The binder, an antibody Fv, covered a patch of an alphaproteobacterial cytochrome c made of loops and neighboring helical residues. This surface mixes lysines and arginines with a few hydrophobic side chains and with glycines that leave the backbone accessible.

Target sequence: MLKLHLRTVPVGASLLCAAIAQAQPAAPAPENAPFEVEQVFAGTCGFCHSDGGRAAGKGPQLMNSPRDDDFLRNRIKLGKQGAMPAFDGAFTDAQIDLIVKYIRALKPREG

Starting Fv: VH: QVQLVQSGAEVKKPGASVKVSCKASGYTSDFDAYHWVRQAPGQGLEWMGYINPGLGMLKYNEKFRGKATMTSDTSASTAYMELSSLRSDDTAVYYCARVFPDDYSGPYWGQGTTVTVSS VL: DIVMTQSPSTLSASVGDRVTITCKASQDVSYLVAWYQQKPGKAPKLLISDATRLQSGVPSRFSGSGSGTEFTLTISSLQPDDFATYFCQQYLKDPSTFGQGTKLEIK

Binder residues are marked HC (heavy chain) or LC (light chain), and numbering is sequential along each chain. All structures and effects on binding were computed, and none was tested experimentally.

In the starting design, the first reference, CDR-H2 lay over target Q81, G82 and A83, while HC D103 formed salt bridges with target R75 and K80. The light chain rested mainly on target N74 and L78.

## Variant 1

The predicted effect of HC G54E + HC V99E + LC R53D on binding was essentially nil. At the base of CDR-H3, HC V99 had only grazed target K80, whereas the glutamate formed a salt bridge with it and touched target M1. LC D53 removed a positive charge from beside target R67 but made little contact, and HC position 54 remained at the fringe of target K58. The pose shifted, and the contacts did not explain why better charge matching brought no gain. The reference was kept.

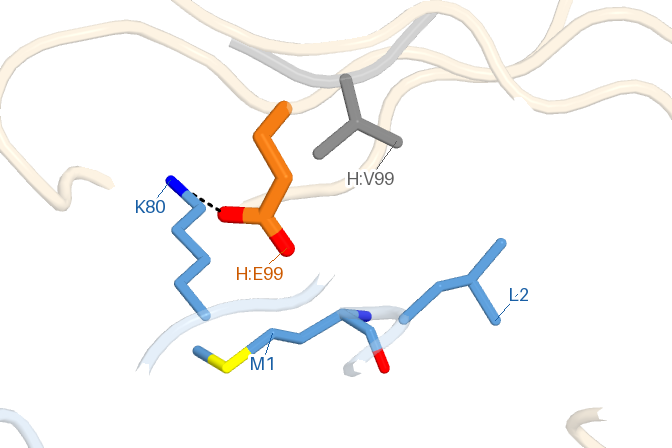
HC V99E is shown with the old side chain in gray, the new one in orange, and target M1, L2 and K80 in blue. Dashes in these pictures mark polar contacts in a single prediction; some don't hold up in repeat predictions, and the text doesn't count them.

## Variant 2

For HC P101A + LC L32Q + LC R53Y, the computed result was a gain in binding over the reference. In CDR-L2, tyrosine lay against target R67, probably replacing repulsion between two arginines with useful packing. In CDR-L1, LC Q32 traded the leucine's contact with target L78 for a hydrogen bond to the backbone of target G79. HC A101, like the proline, made only marginal contact. Elsewhere, HC Y104 bonded to the backbone of target Q61, and LC D50 met target F71. This variant became the reference.

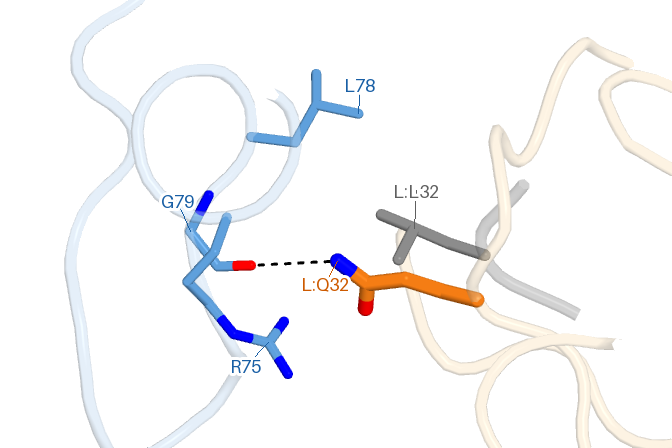
LC L32Q is shown with target R75, L78 and G79.

## Variant 3

When HC Y50R + HC F100W + LC D94L went into the binder, predicted affinity fell sharply. HC Y50 in CDR-H2 had covered target Q81 and G82 and hydrogen-bonded to the latter's backbone. HC F100 and LC D94 had only brushed target K80 and Q81, respectively. The variant could not be placed reliably, so its contacts were unknown, though losing the tyrosine was a plausible cause. The mutations were dropped.

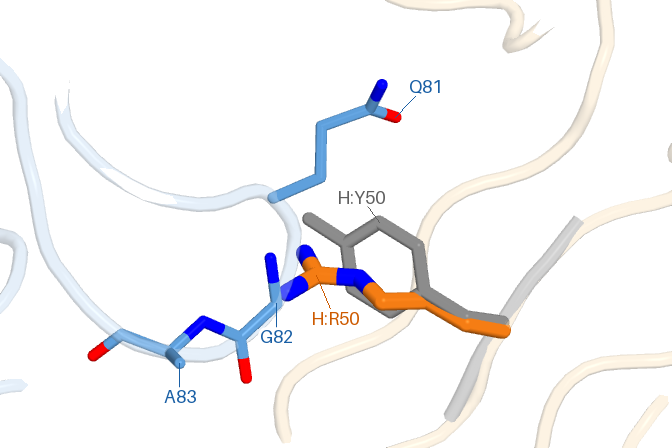
HC Y50R is overlaid on the earlier design's pose, with target Q81, G82 and A83.

## Variant 4

With HC F31N + HC L55S + HC V99K, the binder was expected to bind far less tightly. HC F31 in CDR-H1 had rested on target G57 and K58, and HC L55 in CDR-H2 on target K58 and A83. Small polar replacements may have given up this packing, while HC K99 may have been repelled by target K80. No dependable pose was available to check either idea, and the reference stood.

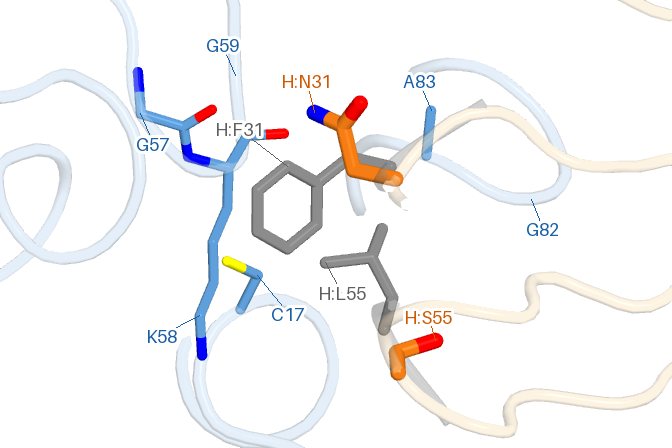
HC L55S + HC F31N are overlaid on the earlier design's pose, with target residues including G57, K58 and A83.

## Variant 5

Modeled affinity following HC A33S + HC Y50H turned out lower. The histidine still lay on target G82 but lacked the tyrosine's backbone hydrogen bond and its contact with target Q81, probably because of its shorter reach. In CDR-H1, HC S33 lost the alanine's faint contact with target G82. Neither mutation was kept.

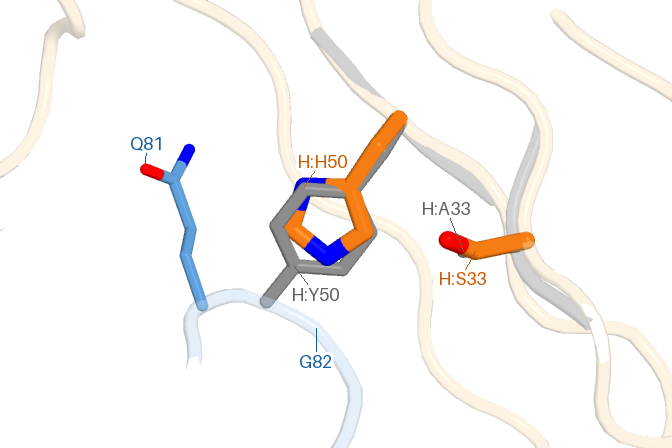
HC Y50H + HC A33S are shown with target Q81 and G82.

## Variant 6

HC D102N + HC Y104E + LC T52K was predicted to improve binding. In CDR-H3, HC Y104 had contacted target P66 and the backbone of target Q61. The glutamate instead lay along target R67 and F71 and formed salt bridges with target R75 and K80, a natural match for this basic patch. LC K52 paired with target D68, where threonine had made no stable contact, and neighboring LC Y53 gained hydrogen bonds to that aspartate. HC N102 skimmed target A56 through P60, where the aspartate had brushed only the proline.

The new charge pairs apparently outweighed some lost contacts, including HC L55 with target K58 and the backbone bond from HC D103 to target R67. All three mutations were carried forward.

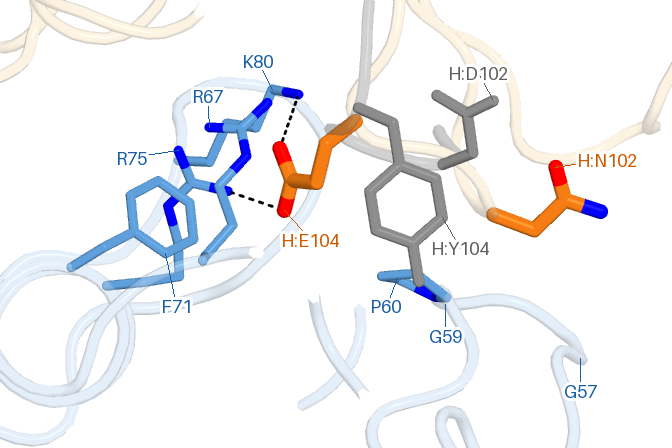
HC Y104E + HC D102N are shown with target residues including P60, R67, F71, R75 and K80.

## Variant 7

For HC L55F + LC Y31N, the result was a predicted gain over the reference. HC L55 had been touching target L16, and the larger ring reached target C17, K58 and A83, possibly filling the space beside CDR-H2 better. LC N31 exchanged the tyrosine's packing against target D70 and N74 for slight contact with target F71 and N74. The backbone of HC F100 also gained a hydrogen bond to target K80. This variant became the reference.

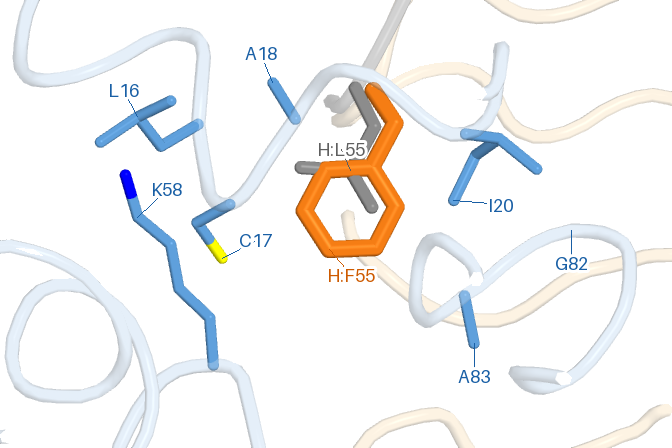
HC L55F is shown with target residues including L16, C17, K58 and A83.

## Variant 8

When HC Y50H + HC V99I was introduced, computed affinity fell. Histidine again kept only the packing against target G82, while HC I99 stayed as marginal to target K80 as the valine had been. HC F55 moved from target C17 to C48, and HC F100 lost its backbone bond. A repeated loss with a different partner mutation pointed toward HC Y50H, without proving it responsible. The reference was unchanged.

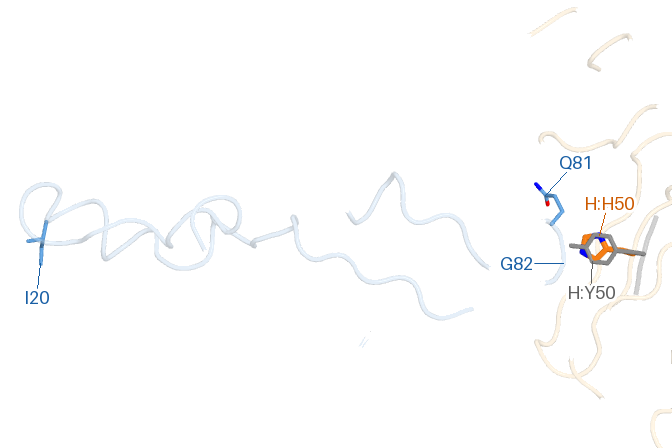
HC Y50H is shown with target I20, Q81 and G82.

## Variant 9

With HC F31I + HC D103Y + LC S49T, much weaker binding was expected. In the reference, HC F31 lay against target K58, HC D103 lightly touched target P60 and K80, and framework residue LC S49 grazed target R67. Replacing an acid with a bulky ring near the basic patch may have disturbed CDR-H3, but the variant's placement was too uncertain to tell. It was discarded.

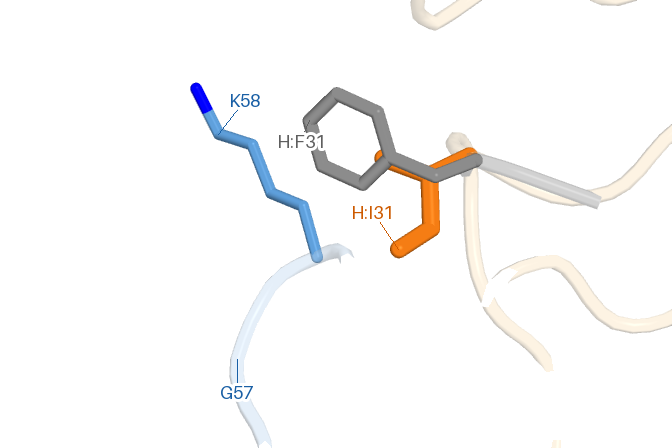
HC F31I is overlaid on the earlier design's pose, with target G57 and K58.

## Variant 10

Predicted affinity following HC A33Q + HC F55V + LC D50V turned out far lower. No reliable pose emerged, but the old contacts suggested several causes. Valine could not replace the salt bridges from LC D50 to target R67 and R75. HC V55 was probably too short to span target C17, K58 and A83, and HC Q33 may have crowded target G82. None was retained.

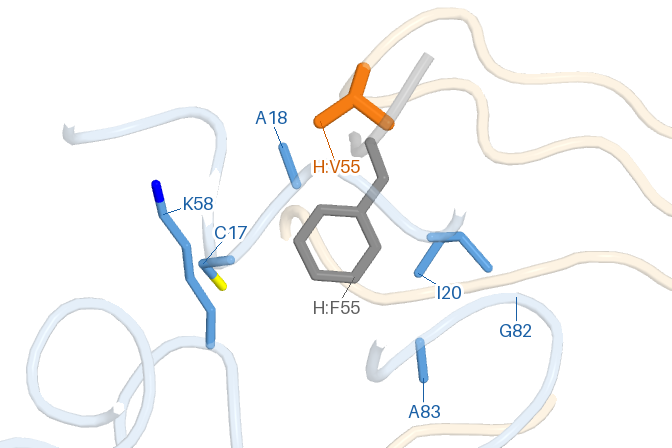
HC F55V is overlaid on the earlier design's pose, with target residues including C17, K58 and A83.

## Variant 11

The modeled effect of HC N102D + HC S105D was to reduce binding greatly. Locally, these CDR-H3 mutations changed little: HC D102 still touched target G59, and HC D105 just reached target R67, where serine had had no steady partner. However, the pose shifted. HC Y50 and LC Q32 lost their hydrogen bonds to the target backbone, and HC E104 lost its packing against target R67. New light-chain contacts with target D68, N74 and L78 apparently did not compensate, and the reference was kept.

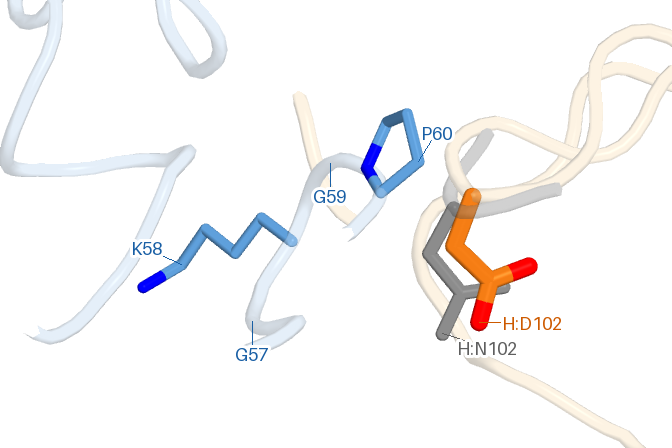
HC N102D is shown with target G57, K58, G59 and P60.

## Variant 12

For HC F31W + HC E104D, the computed result was a loss of binding relative to the reference. Tryptophan lay on target K58 as phenylalanine had. The shorter acid kept the salt bridges to target R75 and K80 and the contact with target F71, but met target R67 through a backbone hydrogen bond in place of packing. HC F55 lost target C17, while the backbone of HC D103 bonded to target K80. These exchanges did not clearly explain the loss. Both mutations were dropped.

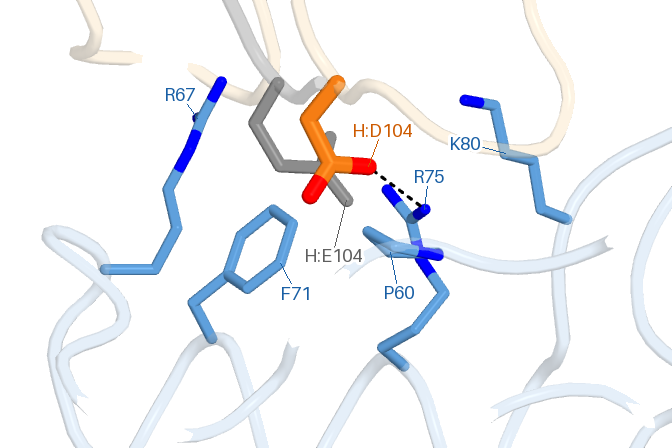
HC E104D is shown with target P60, R67, F71, R75 and K80.

## Variant 13

When HC F31H + LC Y91S went in, predicted affinity rose. Histidine preserved the ring contact with target K58. In CDR-L3, LC Y91 had hardly reached target Q81, whereas the serine hydrogen-bonded to it through its own backbone, perhaps because a smaller side chain allowed a closer approach. HC F55 switched from target C17 to C48, and HC F100 lost its bond to target K80. This variant became the reference.

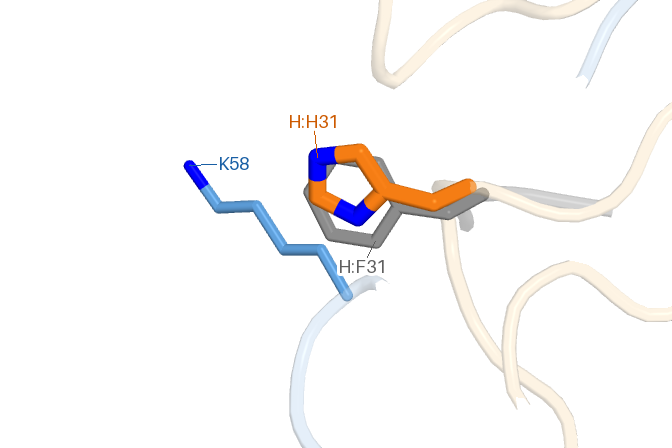
HC F31H is shown with target K58.

## Variant 14

With HC S105Q + HC P107E + LC V33L, the binder was expected to bind more tightly. None of these CDR-H3 and CDR-L1 positions contacted the target steadily before or after, so the effect was probably indirect, through loop shape. Backbone hydrogen bonds returned from HC F100 to target K80 and from HC D103 to target R67. HC N102 moved from target G59 to P60, and HC E104 let go of target F71 and R75. The mutations were carried forward.

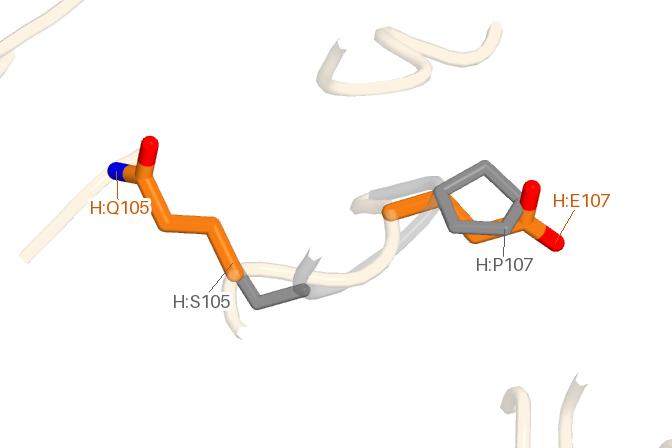
HC S105Q + HC P107E are shown with the old binder overlaid on the new pose and no target residue near enough to draw.

## Variant 15

Computed affinity following HC Y50N + LC K52R + LC Y53N turned out much lower. HC N50 only skimmed target Q81 and G82, which the tyrosine had covered. LC R52 kept the salt bridge to target D68. LC N53 still touched target F71 and hydrogen-bonded to target R67, but lost the ring's packing on that arginine and its bonds to target D68.

HC M57, LC Q32 and LC D50 also lost interactions with target G82, G79 and R67, respectively, although new contacts formed at target L78 and Q81. Removing the two tyrosines was the likeliest cause, and the reference stood.

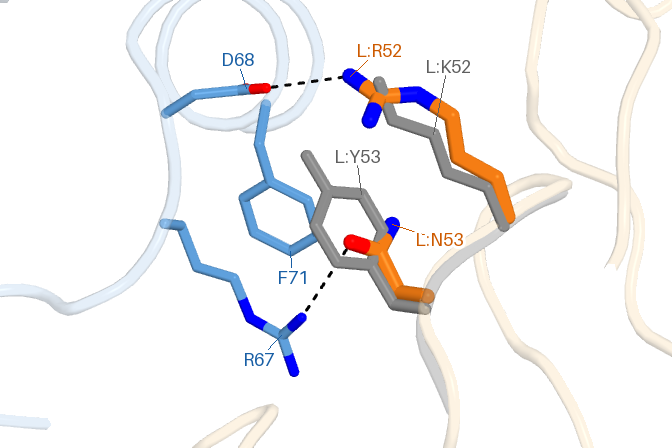
LC Y53N + LC K52R are shown with target R67, D68 and F71, with the old binder overlaid on the new pose.

## Final design

Variant 14 was the best overall, with a confidently modeled interface and far better predicted binding than the start. It combined the mutations of variants 2, 6, 7, 13 and 14.

Final Fv: VH: QVQLVQSGAEVKKPGASVKVSCKASGYTSDHDAYHWVRQAPGQGLEWMGYINPGFGMLKYNEKFRGKATMTSDTSASTAYMELSSLRSDDTAVYYCARVFANDEQGEYWGQGTTVTVSS VL: DIVMTQSPSTLSASVGDRVTITCKASQDVSNQLAWYQQKPGKAPKLLISDAKYLQSGVPSRFSGSGSGTEFTLTISSLQPDDFATYFCQQSLKDPSTFGQGTKLEIK

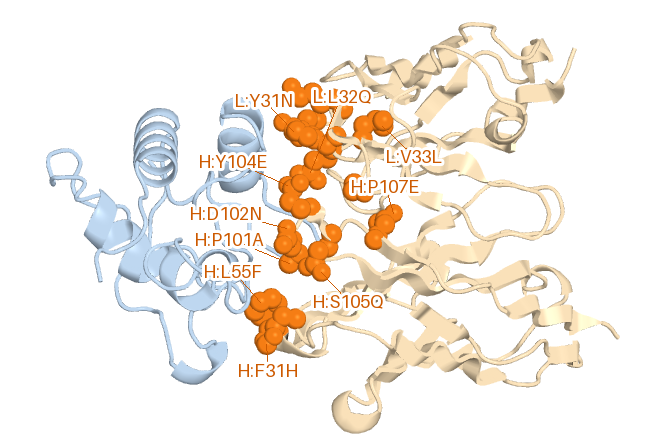
The final complex is shown with the target in pale blue, the binder in pale orange, and side chains that differ from the start as orange spheres.

## What the predictions favored

Mutations always came in groups, so preferences at individual positions are inferences. Over target Q81 and G82, the predictions favored keeping HC Y50, supported by HC A33, N52 and M57. Around target K58 they favored rings, histidine at HC 31 and phenylalanine at HC 55. LC Q32 supplied an amide for the backbone of target G79, the small LC S91 bonded to target Q81, and LC L92 covered target L78.

The basic patch called for well-placed acids. In the final model, HC D103 paired with target R75 and K80, HC E104 with target R67, and LC D50 with both arginines. Next to them, target D68 suited the positive LC K52 and the hydrogen bonds of LC Y53, whose ring also lay against target R67 and F71.

The predictions argued against replacing HC Y50, since every variant that did so lost ground. They also disfavored combinations that shrank HC 55 or removed the acid at HC 103 or LC 50. Negative charge was not favored indiscriminately: aspartates at HC 102 and 105 together shifted the pose and sharply reduced predicted binding.